The target was a bacterial DUF2442 domain-containing protein.

Target sequence: MLHVTFASHLGGHRLHLCFNDGTAGDIDLATNLDGPIFEPLRNVEYFANFDLSGPTLEWPNGADFAPEYLRDLVLDSASVTHADG

Starting binder sequence: MITIKEIKEKLEKALEEFEKKFEGKSLSEIDSEDYMDYKGLRVVYKYFDEYGKDDDEVSEEFLKSLAYKHYGFYRALKYLQ

All structures and effects on binding described here were computed, not measured.

## Mutant 1: V43→E

Replacing V43 in helix 2 of the starting binder with glutamate was predicted to destabilize the complex. The valine had rested against target G62. The glutamate could not be placed reliably, so its contacts offered no explanation, although a negative charge may have been unwelcome near target D64. The starting design remained the current lead.

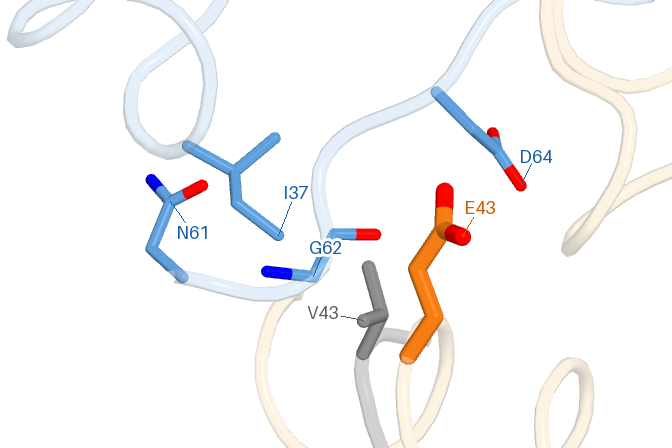
V43→E is shown with the old side chain in gray, the new one in orange, and target I37, N61, G62 and D64 in blue. Here and below, any dashes link polar atoms that lie close in one sampled model; a bond that most other predictions lack is treated as absent in the text.

## Mutant 2: M36→Y

M36→Y, also in helix 2, left the predicted stability of the complex about the same. Methionine had lain against target P55, and the tyrosine touched both P55 and its neighbor G54. Either side chain apparently covered the proline well enough, and M36 was kept.

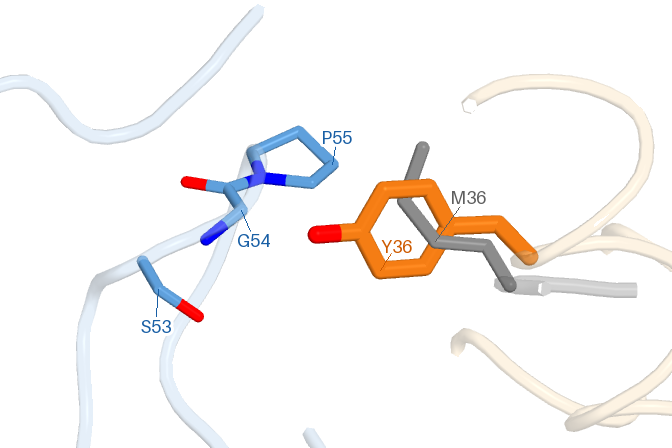
M36→Y is shown beside target S53, G54 and P55.

## Mutant 3: G72→S

In helix 4, G72→S was predicted to stabilize the complex greatly. Glycine had formed a hydrogen bond to target D64 through its backbone. Serine preserved that bond and added another from its side chain, so the gain probably came from a small hydroxyl giving the binder a second hold on the same aspartate. This mutant became the current lead.

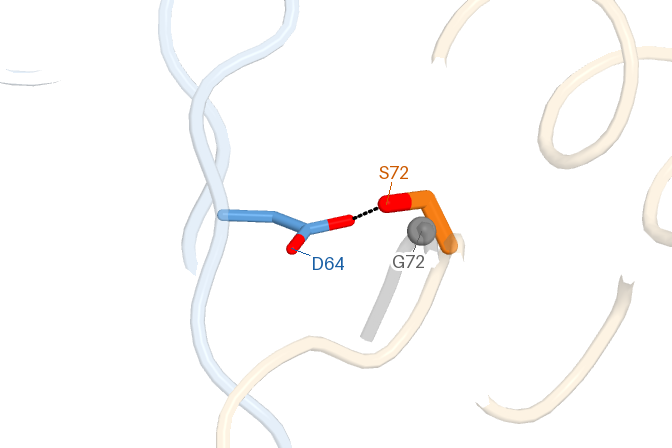
G72→S is shown with target D64.

## Mutant 4: H70→R

The replacement H70→R, in the loop between helices 3 and 4, was predicted to stabilize the complex further. Histidine had contacted target F38 and hydrogen-bonded to the backbone of target D64. Arginine lay along target I37 and F38, bonded to the backbone of G62 and formed a salt bridge with D64. Its long nonpolar stem and charged tip seemed to suit a site where hydrophobic residues adjoined an acid.

Two hydrogen bonds were lost elsewhere, from binder K46 to the backbone of target N61 and from the backbone of binder Y71 to target D64. Even so, R70 joined S72 in the current lead.

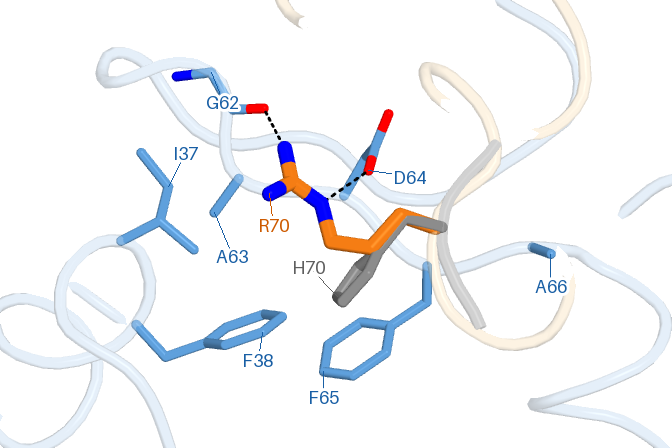
H70→R is shown among target residues including I37, F38, G62 and D64.

## Mutant 5: Y68→F

A large destabilization was predicted for Y68→F in helix 3. The tyrosine had set its ring against target Y69 and hydrogen-bonded to target D72. Phenylalanine retained the ring contact but had no hydroxyl for the bond, which suggested that this polar link mattered a great deal. The current lead kept Y68.

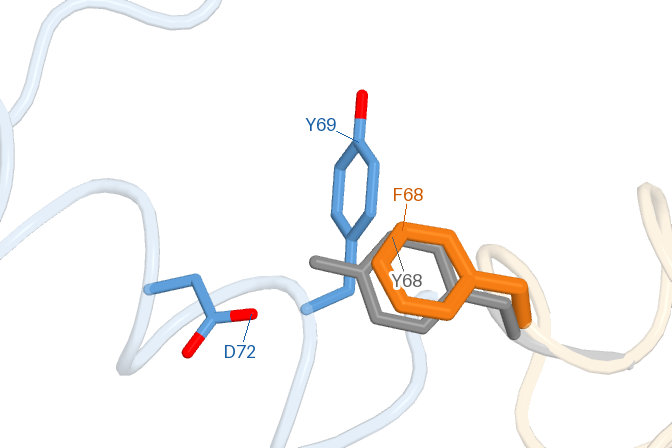
Y68→F is shown next to target Y69 and D72.

## Mutant 6: E33→D

Shortening an acidic side chain in helix 2 with E33→D was predicted neither to stabilize nor to destabilize the complex appreciably. Neither residue made a lasting contact with the target, and the charge was unchanged, which fitted the lack of effect. The replacement was not carried forward.

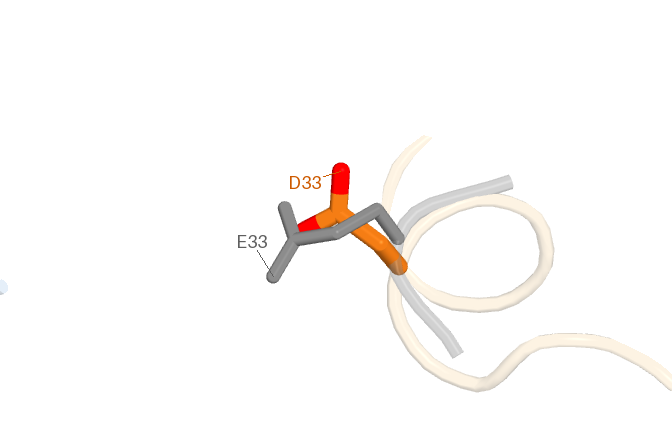
E33→D is shown with no target residue near enough to be drawn.

## Mutant 7: R75→K

R75→K in helix 4 was predicted to destabilize the complex, and R75 stayed. Neither side chain engaged the target consistently. Elsewhere, binder R70 gained a hydrogen bond to the backbone of target D64, and the backbone of binder Y71 regained its bond to that residue. The contacts did not explain the decline.

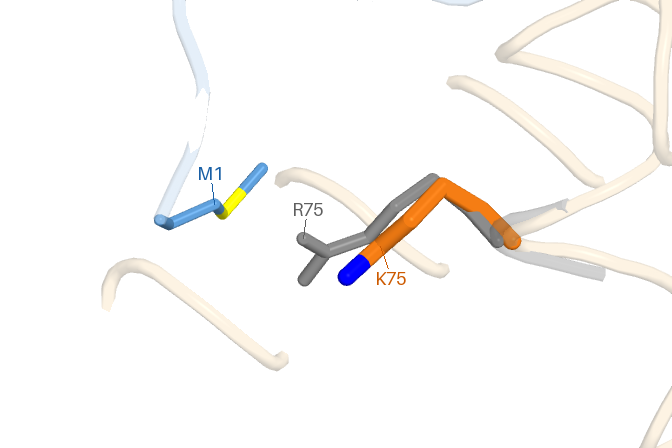
R75→K is shown with target M1.

## Mutant 8: R70→F

Placing an aromatic ring in the binder's loop with R70→F was predicted to destabilize the complex. Phenylalanine still met target F38 but gave up arginine's contact with I37, its hydrogen bond to the G62 backbone and its salt bridge with D64. The backbone bond from binder Y71 to target D64 returned, apparently without making up for those losses. R70 was retained.

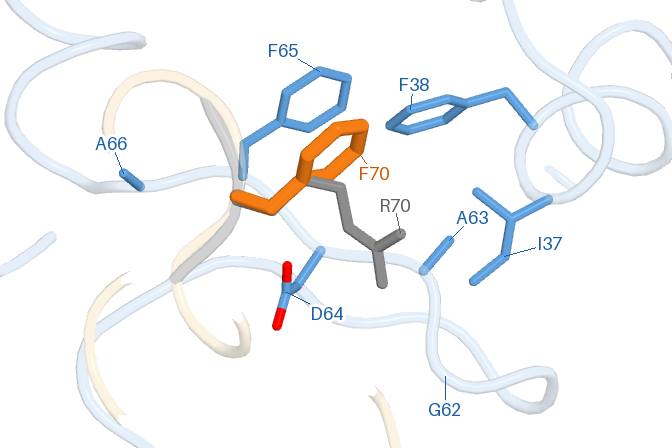
R70→F is shown against target I37, F38 and the stretch from G62 to A66.

## Mutant 9: Y71→R

The complex was predicted to be much less stable with Y71→R in helix 4. Tyrosine had spanned target P55, T56 and P67, whereas arginine reached only P67. A broad ring was probably a better cover for this proline-rich patch than a flexible, charged chain. The current lead was unchanged.

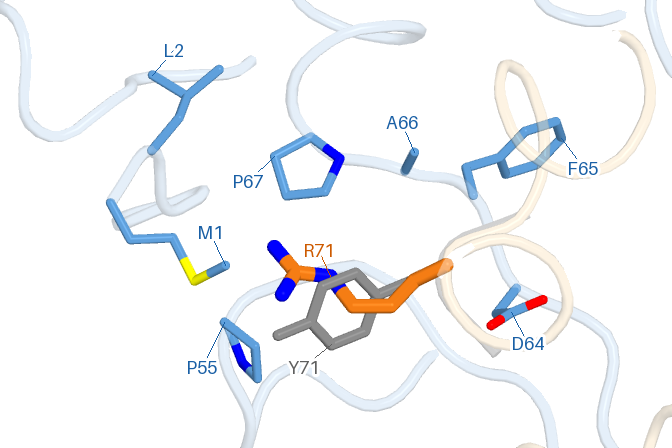
Y71→R is shown with nearby target residues including P55, D64, A66 and P67.

## Mutant 10: Y68→N

Y68→N was predicted to destabilize the complex strongly and was discarded. Asparagine only grazed target A66 and Y69, losing both the tyrosine's firm contact with Y69 and its hydrogen bond to target D72. Although an amide can donate a hydrogen bond, this one was presumably on too short a side chain to reach.

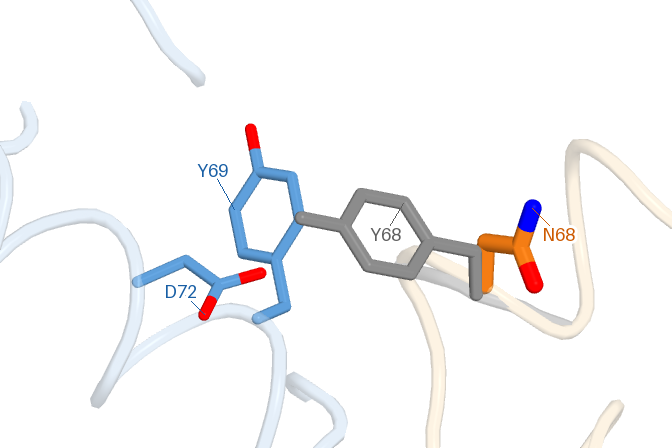
Y68→N is shown beside target Y69 and D72.

## Mutant 11: Y68→I

A branched, nonpolar replacement at the same position, Y68→I, was predicted to destabilize the complex. Isoleucine brushed target A66 and Y69 and could not bond to D72. Binder R70 and Y71 each gained a hydrogen bond with target D64, but the contacts did not establish why the penalty was smaller than for phenylalanine or asparagine. Tyrosine again stayed.

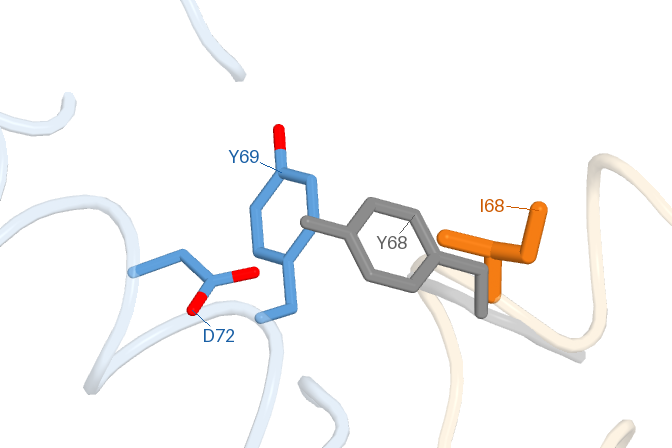
Y68→I is shown with target Y69 and D72.

## Mutant 12: Y68→H

With Y68→H, the predicted stability of the complex fell sharply. Histidine made only glancing contact with target A66 and Y69 and no bond to D72, though the backbone of binder Y71 recovered its bond to target D64. A smaller polar ring seemed unable to match tyrosine's combination of surface and reach, and the replacement was dropped.

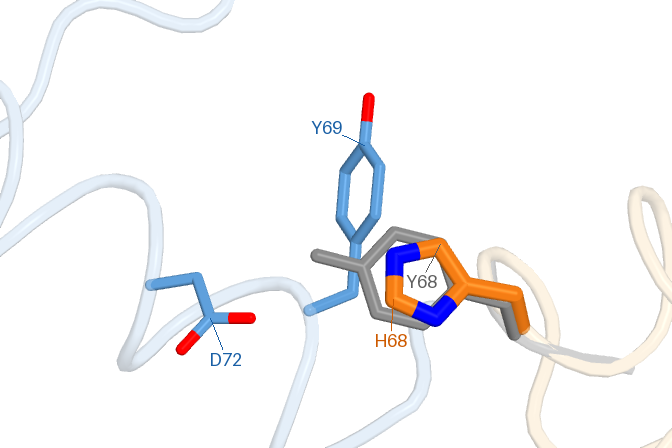
Y68→H is shown near target Y69 and D72.

## Mutant 13: K69→N

K69→N in helix 3 was predicted to destabilize the complex severely. The lysine had nestled against target F38, F65 and Y69, bonded to the backbone of target N32, and shared a backbone-to-backbone hydrogen bond with target A66. The asparagine's modelled position was too uncertain to say which contacts survived, but a short polar chain would plausibly struggle to cross those rings and reach N32. K69 remained in the current lead.

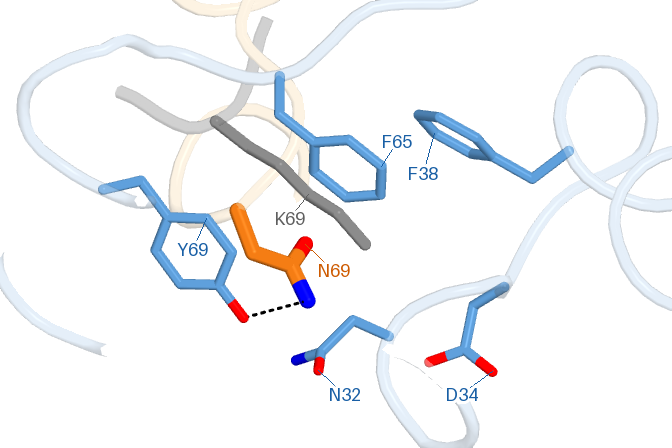
K69→N is shown among target N32, D34, F38, F65 and Y69.

## Mutant 14: V43→N

V43→N in helix 2 was predicted to stabilize the complex. In the current lead, valine had made only marginal contact with target G62, while asparagine sat against it and hydrogen-bonded to its backbone. Glycine leaves its backbone accessible, and a neutral amide may have suited that spot in a way that the charged glutamate tried earlier did not.

Other contacts may have contributed: binder Y47 came against target I37, and both R70 and the backbone of Y71 gained hydrogen bonds with target D64. N43 was carried forward with R70 and S72.

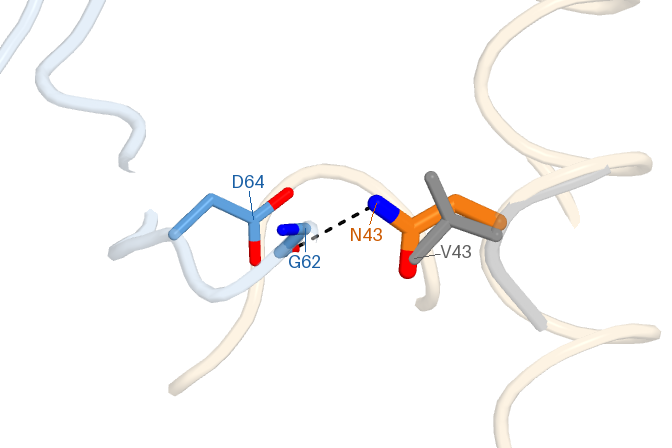
V43→N is shown beside target G62 and D64.

## Mutant 15: Y51→A

The helix 2 replacement Y51→A was predicted to destabilize the complex greatly. Tyrosine had covered target P36 and I37, but alanine held no persistent contact, and binder Y47 lost its contact with I37 as well. The two tyrosines, about a helical turn apart, appeared to work together on this nonpolar patch. Y51 was kept.

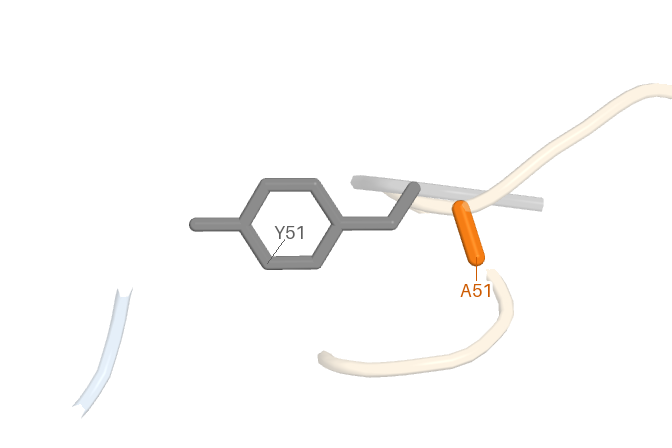
Y51→A is shown with the old binder laid onto the new pose and no target residue close enough to be drawn.

## Mutant 16: R70→K

Exchanging one positive loop residue for another with R70→K brought a large predicted destabilization. Lysine kept the contact with target F38 and the salt bridge with D64, but lost the packing against I37 and D64 and the hydrogen bonds to the G62 and D64 backbones. A salt bridge gained between binder K69 and target D34 did not compensate. Charge alone therefore seemed insufficient, probably because lysine lacked arginine's flat tip with its several hydrogen-bond donors. The current lead stood.

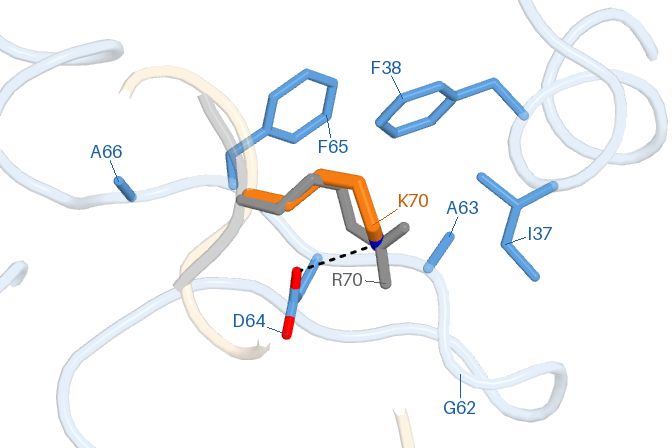
R70→K is shown with target residues including I37, F38, G62 and D64.

## The final design

The best design was mutant 14, which carried V43→N, H70→R and G72→S. It was predicted to form a far more stable complex than the starting binder, and its interface was modelled with confidence.

Final binder sequence: MITIKEIKEKLEKALEEFEKKFEGKSLSEIDSEDYMDYKGLRNVYKYFDEYGKDDDEVSEEFLKSLAYKRYSFYRALKYLQ

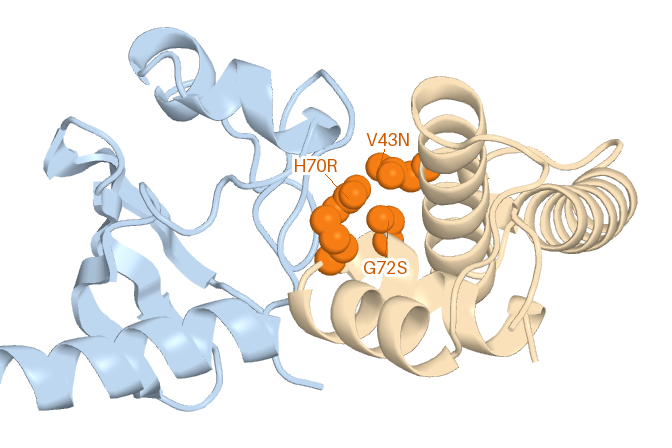
The whole final complex is shown with the target in pale blue, the binder in pale orange and the side chains changed by V43→N, H70→R and G72→S as orange spheres.

## What the predictions favored

All three predicted gains added hydrogen-bond donors facing the target loop around G62 and D64. The binder did best with a small hydroxyl at position 72, a neutral amide at 43 and arginine at 70, where one side chain joined nonpolar packing, backbone hydrogen bonds and a salt bridge.

Around that loop, the predictions favored keeping large side chains on the target's rings and nonpolar patches. Binder Y51, with Y47 beside it, covered target P36 and I37, and binder Y71 covered target P55, T56 and P67. Position 68 called for both tyrosine's ring and its hydroxyl to engage target Y69 and D72, while position 69 favored the long lysine chain across target F38, F65 and Y69. Binder K39 formed a salt bridge with target E58, but like Y47 it was never replaced, so its contribution was untested.

Binder positions 33 and 36 each tolerated the one replacement tried, without benefit. The predictions argued against glutamate at 43, shortening Y51 or K69, arginine at 71, and every alternative tried for Y68 or R70. They also cautioned against treating conservative replacements as safe: Y68→F and R70→K carried large predicted penalties, and R75→K was disfavored even though that position had no consistent contact with the target.